Scientist: How does a nanobody hold on to a surface where charged side chains sit among small hydrophobic patches and exposed loop backbone? That is the problem at this site on a haloacid dehalogenase from Actinomycetota.

The target sequence is: MTTNKRALILDFDGTIIDTESPAYESTARIWTDYGVEFPTDWWLKGMGTDRKSTWVQELENRLGGVIDQDSVMGERQRIKNQLTEEQPVLPGVIELLDAAEQRGIATAIGSSSPHSWVDHHLKRVGLYERFSYVVCRDDVGGVSKPAPDVFLRALELLKVEAGSAAVVEDSPNGLKAALAAGIRTVVVPNPLVESLNFSGAFARYKSLDVLPAGELLDLVFGELN

The starting nanobody is: QVQLVESGGALVQPGGSLRLSCAASGRISSSNPMRWYRQAPGKEREWVAYIDDDGSITLYEDSVKGRFTISRDDARNTVYLQMNSLKPEDTAVYYCAAVDYSGRYFTYYWGQGTQVTVSS

Computed backbone of the complex, before any changes:
Amino acid sequence: MTTNKRALILDFDGTIIDTESPAYESTARIWTDYGVEFPTDWWLKGMGTDRKSTWVQELENRLGGVIDQDSVMGERQRIKNQLTEEQPVLPGVIELLDAAEQRGIATAIGSSSPHSWVDHHLKRVGLYERFSYVVCRDDVGGVSKPAPDVFLRALELLKVEAGSAAVVEDSPNGLKAALAAGIRTVVVPNPLVESLNFSGAFARYKSLDVLPAGELLDLVFGELN
Amino acid sequence: QVQLVESGGALVQPGGSLRLSCAASGRISSSNPMRWYRQAPGKEREWVAYIDDDGSITLYEDSVKGRFTISRDDARNTVYLQMNSLKPEDTAVYYCAAVDYSGRYFTYYWGQGTQVTVSS
Repeated sequence: MTTNKRALILDFDGTIIDTESPAYESTARIWTDYGVEFPTDWWLKGMGTDRKSTWVQELENRLGGVIDQDSVMGERQRIKNQLTEEQPVLPGVIELLDAAEQRGIATAIGSSSPHSWVDHHLKRVGLYERFSYVVCRDDVGGVSKPAPDVFLRALELLKVEAGSAAVVEDSPNGLKAALAAGIRTVVVPNPLVESLNFSGAFARYKSLDVLPAGELLDLVFGELN
Repeated sequence: QVQLVESGGALVQPGGSLRLSCAASGRISSSNPMRWYRQAPGKEREWVAYIDDDGSITLYEDSVKGRFTISRDDARNTVYLQMNSLKPEDTAVYYCAAVDYSGRYFTYYWGQGTQVTVSS
């Protein structure tokens, strides 16, 4: 076989399923329970980037006293889990996977989330078996985006060169990780973070369903050498 | 082909500091992205810190943020991990790691490790 094997590597959070709205809403509810105005601007500017402090540290700072951070984080996670269970597959994802399959393009997940989170939701929405590999934070010893490691691991498992692969991402850190892996990247930003910097993206769309999936694949792979 | 040699591990009291070094030789220079990992007895190896090829991006595992600093000296082909405010839970063998992209697929290369022990 003389053709280069091709691969499409998808992020999970905010790309397959909207997990950012549940993260926002669950955190905002905790802040409301404490009677503190949620710093929406602070939250949105930090999405998909490396923050100097965690949201629970920020809450503690604004309260001016010590809180039980583990308990607060546990309650927030419980709410986030409930909200995330309601989230469907994002528009255009299934069509893109179908189009990739029809073209013999291998698919994989490259996520900074743990397997326990990613595998659960992929199985919940019936997509787990659609991916040749699901690469998560625990597969790379805990290193997260913008380090390229999950995408490099995906390339290794797929046996695909970076130049024959494409990534779909929703976040600045994810874009940086894919570019550091040498992979051409399409970004589909979560509506909450449309204003963030996505320099270096091959293409940017509001949703995966704004153009036919086959056309998107032809564009992104038709320019690969 | 690639050799990574860690040094600087020692026994230190809680609250103390150490500076680990990772000297690279062969085809991989310290200008490649470099990582520190650690492995405590009975535990899996875990990531600690990352530095990209020009040093503009550094990342840290949450438990070491604010205490550890990764840096590079490309002239000496060496990466450092400055560890401050050391705690007993930092006790581990510390490994540096590099990724080689020169082949068809990437490969992790590991050093032999250097022991850090934090005890009173």

Colleague: All structures and binding outcomes here are computed, not measured. Numbering runs sequentially along each chain, without an antibody scheme.

In the starting model, binder Arg35 and Tyr108 meet target Asp149, while framework residues Tyr37 and Trp47 hydrogen-bond to the backbone of target Val140 and Gly141. The binder's CDR2 covers the target from Pro146 to Pro148, and its CDR3 reaches from target Leu152 to Glu161.

Scientist: Taking that nanobody as the parent sequence, what does p.Gly103Ser do in CDR3?

Colleague: Predicted affinity falls sharply. Binder Gly103 has no lasting contact with the target, and the variant cannot be placed reliably, so contacts do not explain the loss. Glycine allows backbone shapes that serine resists, which may matter in this version of the loop.

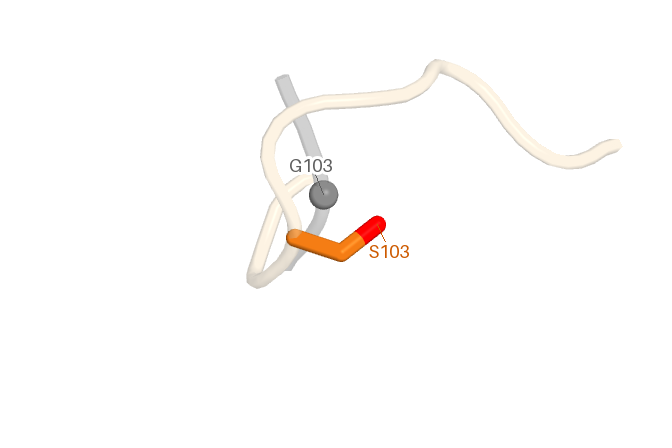
The p.Gly103Ser variant is overlaid on the parent pose, old residue gray and new orange, with no target residue (otherwise blue) near enough to draw. These views use one predicted model apiece and draw its polar contacts as dashes; the text follows the consensus of the predictions, so the two can differ.

Scientist: What about p.Arg35Glu/p.Tyr50Asn, in CDR1 and CDR2?

Colleague: The pair is predicted to bind far worse. In the parent sequence, Arg35 forms a salt bridge with target Asp149, and Tyr50 rests against target Ala147 and Pro148. The variant has no dependable pose. Glutamate would plausibly repel the aspartate, and asparagine would cover less nonpolar surface, but their effects cannot be separated.

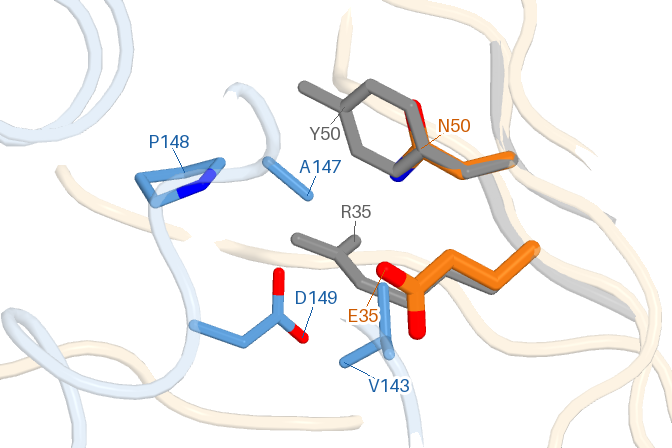
The p.Arg35Glu/p.Tyr50Asn variant is overlaid on the parent pose beside target Val143, Ala147, Pro148 and Asp149.

Scientist: How does p.Leu59Phe fare in CDR2?

Colleague: It brings a large predicted loss. Binder Leu59 lies against Pro146 and Ala147 in a target loop, and with phenylalanine the binding geometry becomes uncertain. Both side chains are hydrophobic, so I suspect the larger, flat ring is a poor fit.

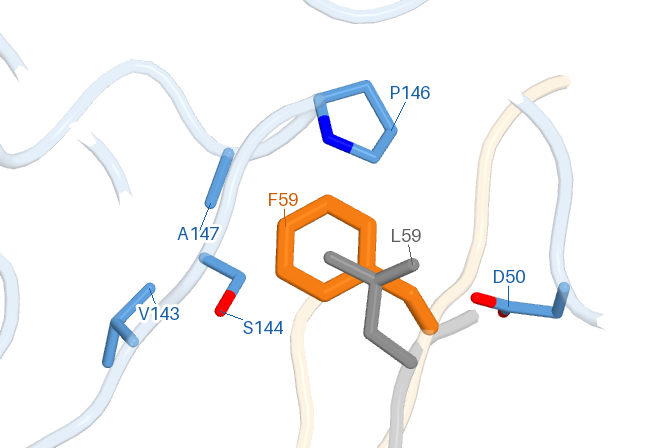
The p.Leu59Phe mutation is shown with target Asp50, Val143, Ser144, Pro146 and Ala147.

Scientist: And p.Arg104Gly, in CDR3?

Colleague: Predicted affinity rises, and this variant becomes the parent sequence. Binder Arg104 lies against target Glu161 and forms a salt bridge with it, whereas glycine only grazes target Val160 and Glu161. Binder Tyr101 also gains contact with target Leu155, while binder Tyr105 stops packing against target Lys159. An exposed salt bridge often contributes little because water competes for both charges, and glycine may let the loop settle more comfortably.

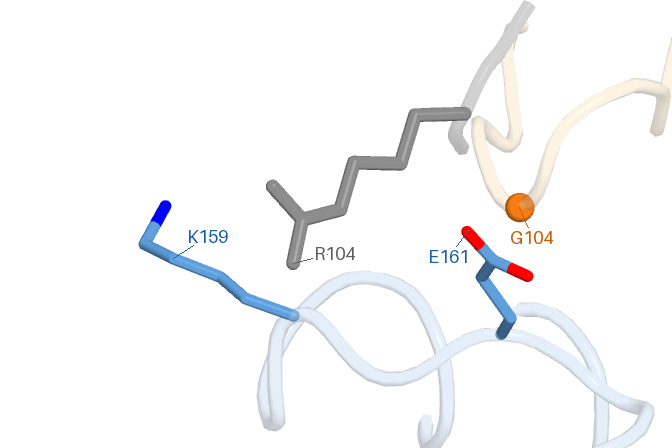
The p.Arg104Gly mutation is shown with target Lys159 and Glu161.

Scientist: What happens with p.Arg35His/p.Phe106Arg?

Colleague: The calculation strongly disfavors it. Binder Arg35 pairs with target Asp149, and Phe106 in CDR3 lies across Leu152, Arg153 and Glu156 on a target helix. No convincing complex emerges for the variant. Histidine is shorter and mostly neutral, while the new arginine would bring positive charge near target Arg153. Either could be responsible.

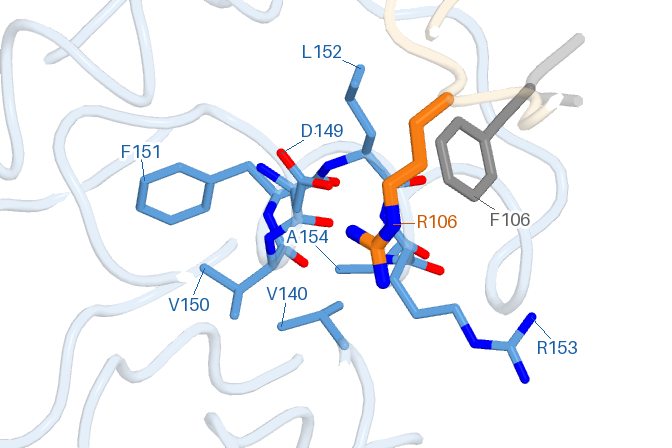
The p.Phe106Arg mutation is overlaid on the parent pose near target residues including Asp149, Leu152 and Arg153.

Scientist: What does p.Ile57His do in CDR2?

Colleague: It is expected to hurt considerably. In the current parent sequence, Ile57 sits against target Pro146, and the histidine variant has no trustworthy placement. Proline's ring offers a nonpolar surface that probably suits an aliphatic partner better than a polar imidazole.

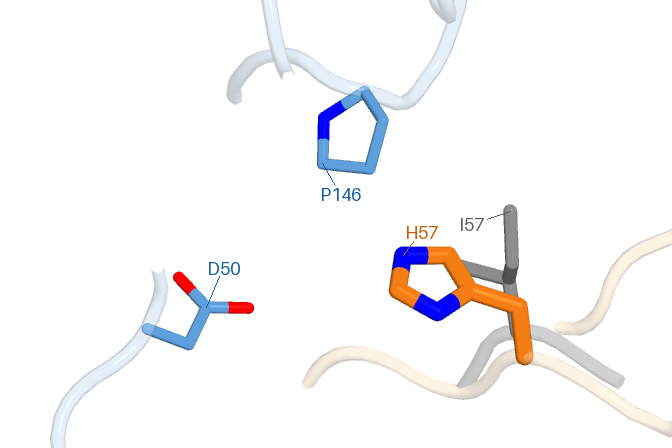
The p.Ile57His variant is overlaid on the parent pose beside target Asp50 and Pro146.

Scientist: How does p.Leu59Phe behave now that the binder carries Gly104?

Colleague: Predicted affinity again drops steeply. Binder Leu59 contacts target Pro146 here, and phenylalanine leaves the pose unresolved. The same result in two backgrounds strengthens the inference that shape matters at this position.

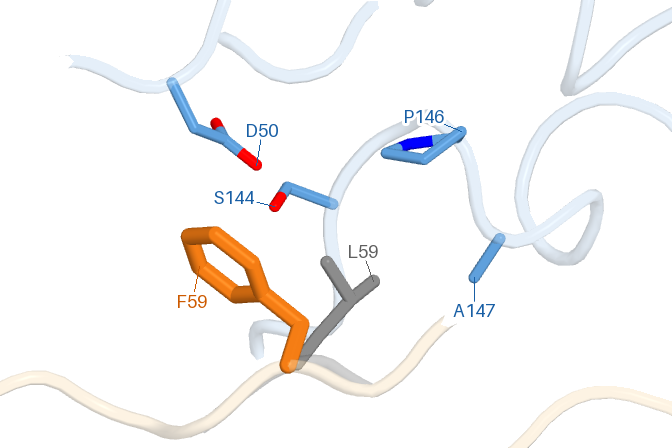
The p.Leu59Phe variant is overlaid on the parent pose beside target Asp50, Ser144, Pro146 and Ala147.

Scientist: What about p.Ile28Leu/p.Phe106Thr?

Colleague: That variant is predicted to bind much worse. Binder Ile28, in CDR1, makes no persistent target contact, while Phe106 covers target Leu152, Arg153 and Glu156. The new residues cannot be located with confidence. Trading a broad ring for small, polar threonine seems the likelier cause, though the pair does not isolate it.

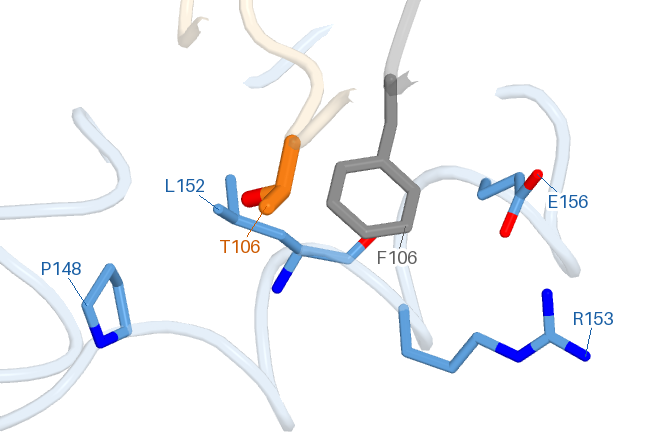
The p.Phe106Thr mutation is overlaid on the parent pose beside target Pro148, Leu152, Arg153 and Glu156.

Scientist: And p.Val99Leu/p.Tyr105Met, both in CDR3?

Colleague: Together they give a predicted gain, and both join the parent sequence. Binder Leu99, like the valine before it, only brushes target Asp149 and Leu152. Binder Tyr105 has no stable target contact by this stage, and methionine lightly touches target Glu156. In the framework, binder Asp62 gains contact with target Thr54. These modest changes may reflect a better seated loop, but neither mutation can take the credit alone.

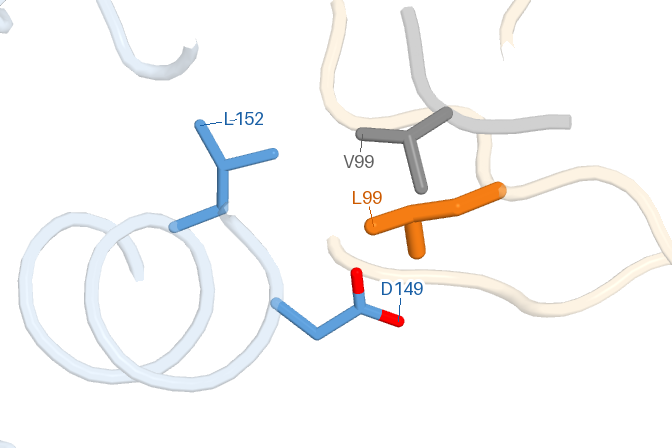
The p.Val99Leu mutation is shown with target Asp149 and Leu152.

Scientist: Where does p.Leu99Val/p.Tyr108Arg lead?

Colleague: To a large predicted loss. Binder Tyr108, in CDR3, hydrogen-bonds to target Asp149, and Leu99 sits at the edge of contact. Arginine might seem a natural partner for aspartate, yet no reliable pose results. It could crowd or repel binder Arg35, which already engages that carboxylate. Earlier parent sequences accommodate Val99, so I suspect the arginine, although the reversion may contribute.

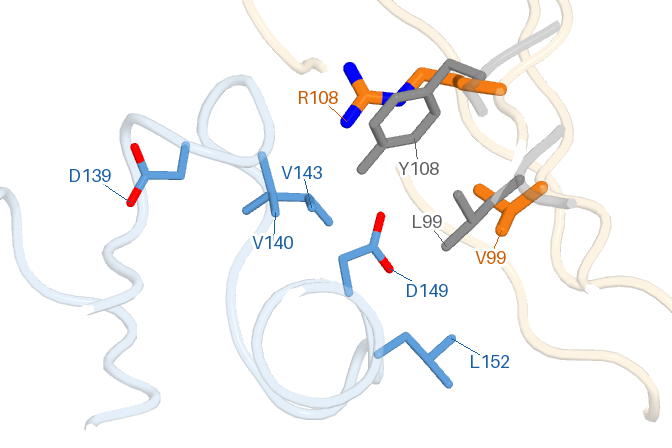
The p.Leu99Val/p.Tyr108Arg variant is overlaid on the parent pose near target Asp139, Val140, Val143, Asp149 and Leu152.

Scientist: What does p.Phe106Val do alone?

Colleague: Predicted affinity falls a long way. Binder Phe106 spans target Leu152, Arg153 and Glu156, and changing it alone is enough to unsettle the modelled complex. Arginine and glutamate have nonpolar stems that a ring can lie across. Valine is hydrophobic too, but probably too short to cover them.

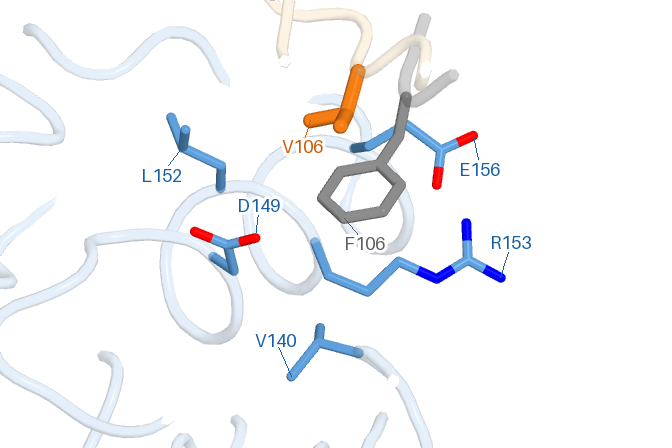
The p.Phe106Val variant is overlaid on the parent pose near target residues including Leu152, Arg153 and Glu156.

Scientist: How about p.Arg35Tyr/p.Phe106Trp?

Colleague: It is heavily disfavored by the calculation. Tyrosine cannot reproduce binder Arg35's salt bridge with target Asp149, and tryptophan may be too bulky where Phe106 meets the target helix. With two mutations and no credible pose, I cannot say whether tryptophan alone would be tolerated.

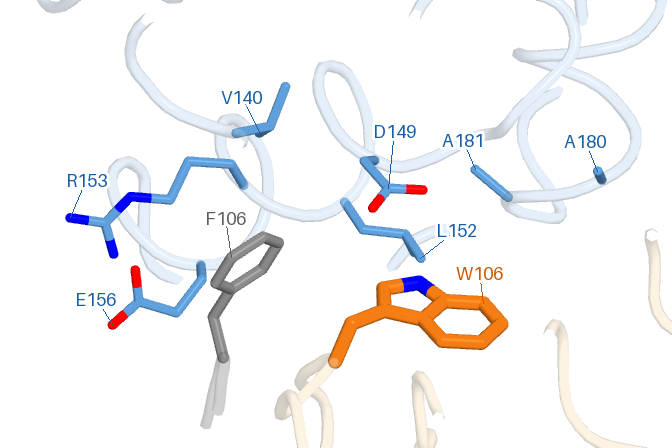
The p.Phe106Trp mutation is overlaid on the parent pose near target residues including Leu152, Arg153, Glu156 and Ala180.

Scientist: And p.Phe106Ser?

Colleague: Serine is predicted to bind far worse. The parent's ring contacts with target Leu152, Arg153 and Glu156 give way to an uncertain arrangement. A small hydroxyl side chain would leave that patch uncovered, consistent with the valine result.

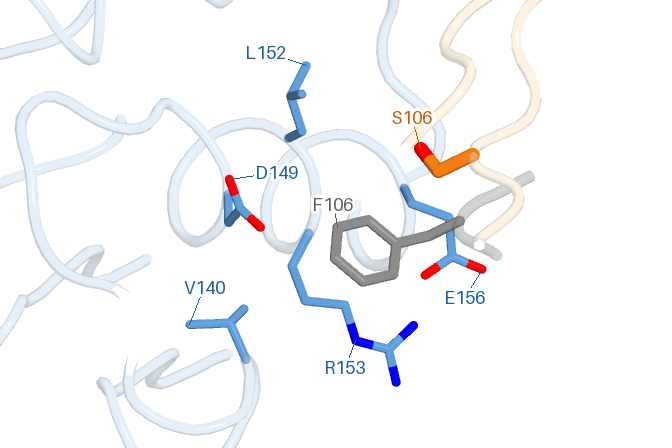
The p.Phe106Ser variant is overlaid on the parent pose near target residues including Leu152, Arg153 and Glu156.

Scientist: What is the effect of p.Tyr50Val?

Colleague: It is expected to hurt badly. In this parent sequence, Tyr50 rests on target Val143 and Ala147, and the valine variant finds no clear placement. Those small loop side chains project only a short way, so the binder probably needs the ring's reach and breadth to meet them.

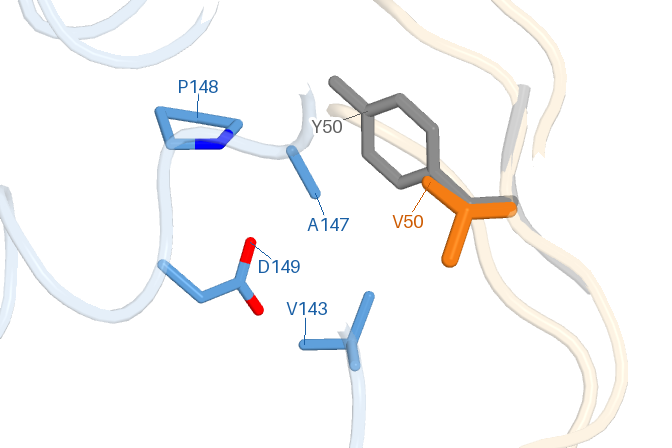
The p.Tyr50Val variant is overlaid on the parent pose beside target Val143, Ala147, Pro148 and Asp149.

Scientist: How does p.Leu99Thr fare?

Colleague: The predicted loss is large. Binder Leu99 only skims target Asp149 and Leu152, and the variant's pose is undetermined, so contacts explain little. Threonine is about the size of valine, which earlier parent sequences carry. Its polarity may therefore be the trouble, perhaps disturbing the packing that supports CDR3.

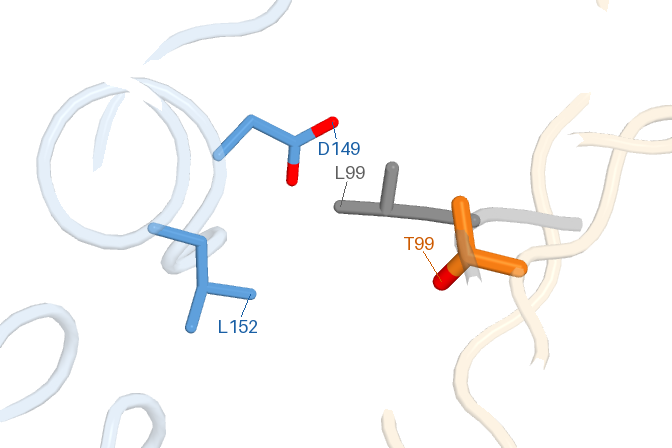
The p.Leu99Thr variant is overlaid on the parent pose beside target Asp149 and Leu152.

Scientist: What does p.Gly103Ser do in the current parent sequence?

Colleague: Here it is favored by the calculation, and it is carried forward. Neither glycine nor serine holds a steady target contact, so the interface offers no direct explanation. The same mutation gives a large predicted loss in the starting nanobody, but the loop now carries Leu99, Gly104 and Met105. Perhaps the neighboring glycine supplies the flexibility that position 103 gives up.

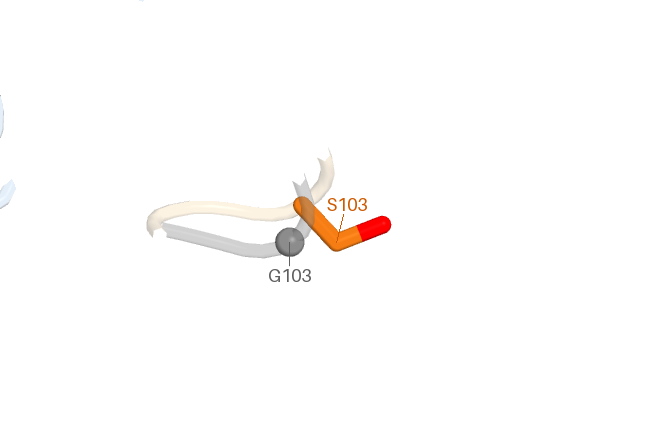
The p.Gly103Ser mutation is shown with no target residue near enough to draw.

Scientist: And p.Gly104Ile/p.Tyr108Val?

Colleague: Predicted affinity falls sharply, so the parent sequence stays. Binder Gly104 has only glancing contact with target Glu156, and Tyr108 hydrogen-bonds to target Asp149. The variant cannot be positioned reliably. Valine has no hydroxyl for that bond, and isoleucine could stiffen the loop, so either or both may matter.

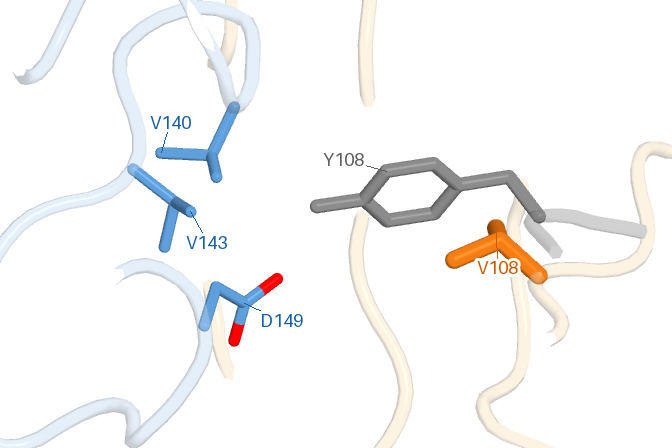
The p.Tyr108Val mutation is overlaid on the parent pose beside target Val140, Val143 and Asp149.

Scientist: Which design comes out best overall?

Colleague: The one carrying p.Val99Leu/p.Gly103Ser/p.Arg104Gly/p.Tyr105Met. It is predicted to bind far better than the starting nanobody, with moderate confidence in its modelled interface.

Its sequence is: QVQLVESGGALVQPGGSLRLSCAASGRISSSNPMRWYRQAPGKEREWVAYIDDDGSITLYEDSVKGRFTISRDDARNTVYLQMNSLKPEDTAVYYCAALDYSSGMFTYYWGQGTQVTVSS

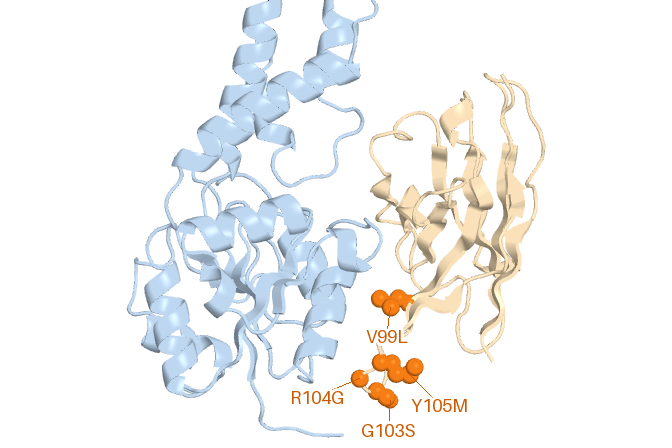
The whole final complex shows the target in pale blue, the binder in pale orange and the side chains that differ from the start as orange spheres.

Scientist: So what does this target want from a binder?

Colleague: The predictions favor a positive charge and a neutral hydrogen-bond donor at target Asp149, supplied by binder Arg35 and Tyr108, although both are varied only alongside other mutations. They also favor aromatic coverage, with binder Phe106 across target Leu152, Arg153 and Glu156, and binder Tyr50 against target Val143, Ala147 and Pro148. Near target Pro146, they prefer the binder's aliphatic Ile57 and Leu59.

Other modelled contacts are untested by mutation. Binder Tyr37 and Trp47 hold the target from Val140 to Val143, binder Tyr101 meets target Leu152, binder Asp62 touches target Thr54, and binder Lys65 forms a salt bridge with target Asp50.

The calculations argue against small side chains at binder positions 50 and 106, histidine at 57, phenylalanine at 59 and threonine at 99. The predicted gains all come from CDR3 positions that end up with little or no target contact. What the predictions favor, then, is keeping the main contacts and adjusting the loop around them, with a nonpolar residue at 99 and probably a glycine at 103 or 104.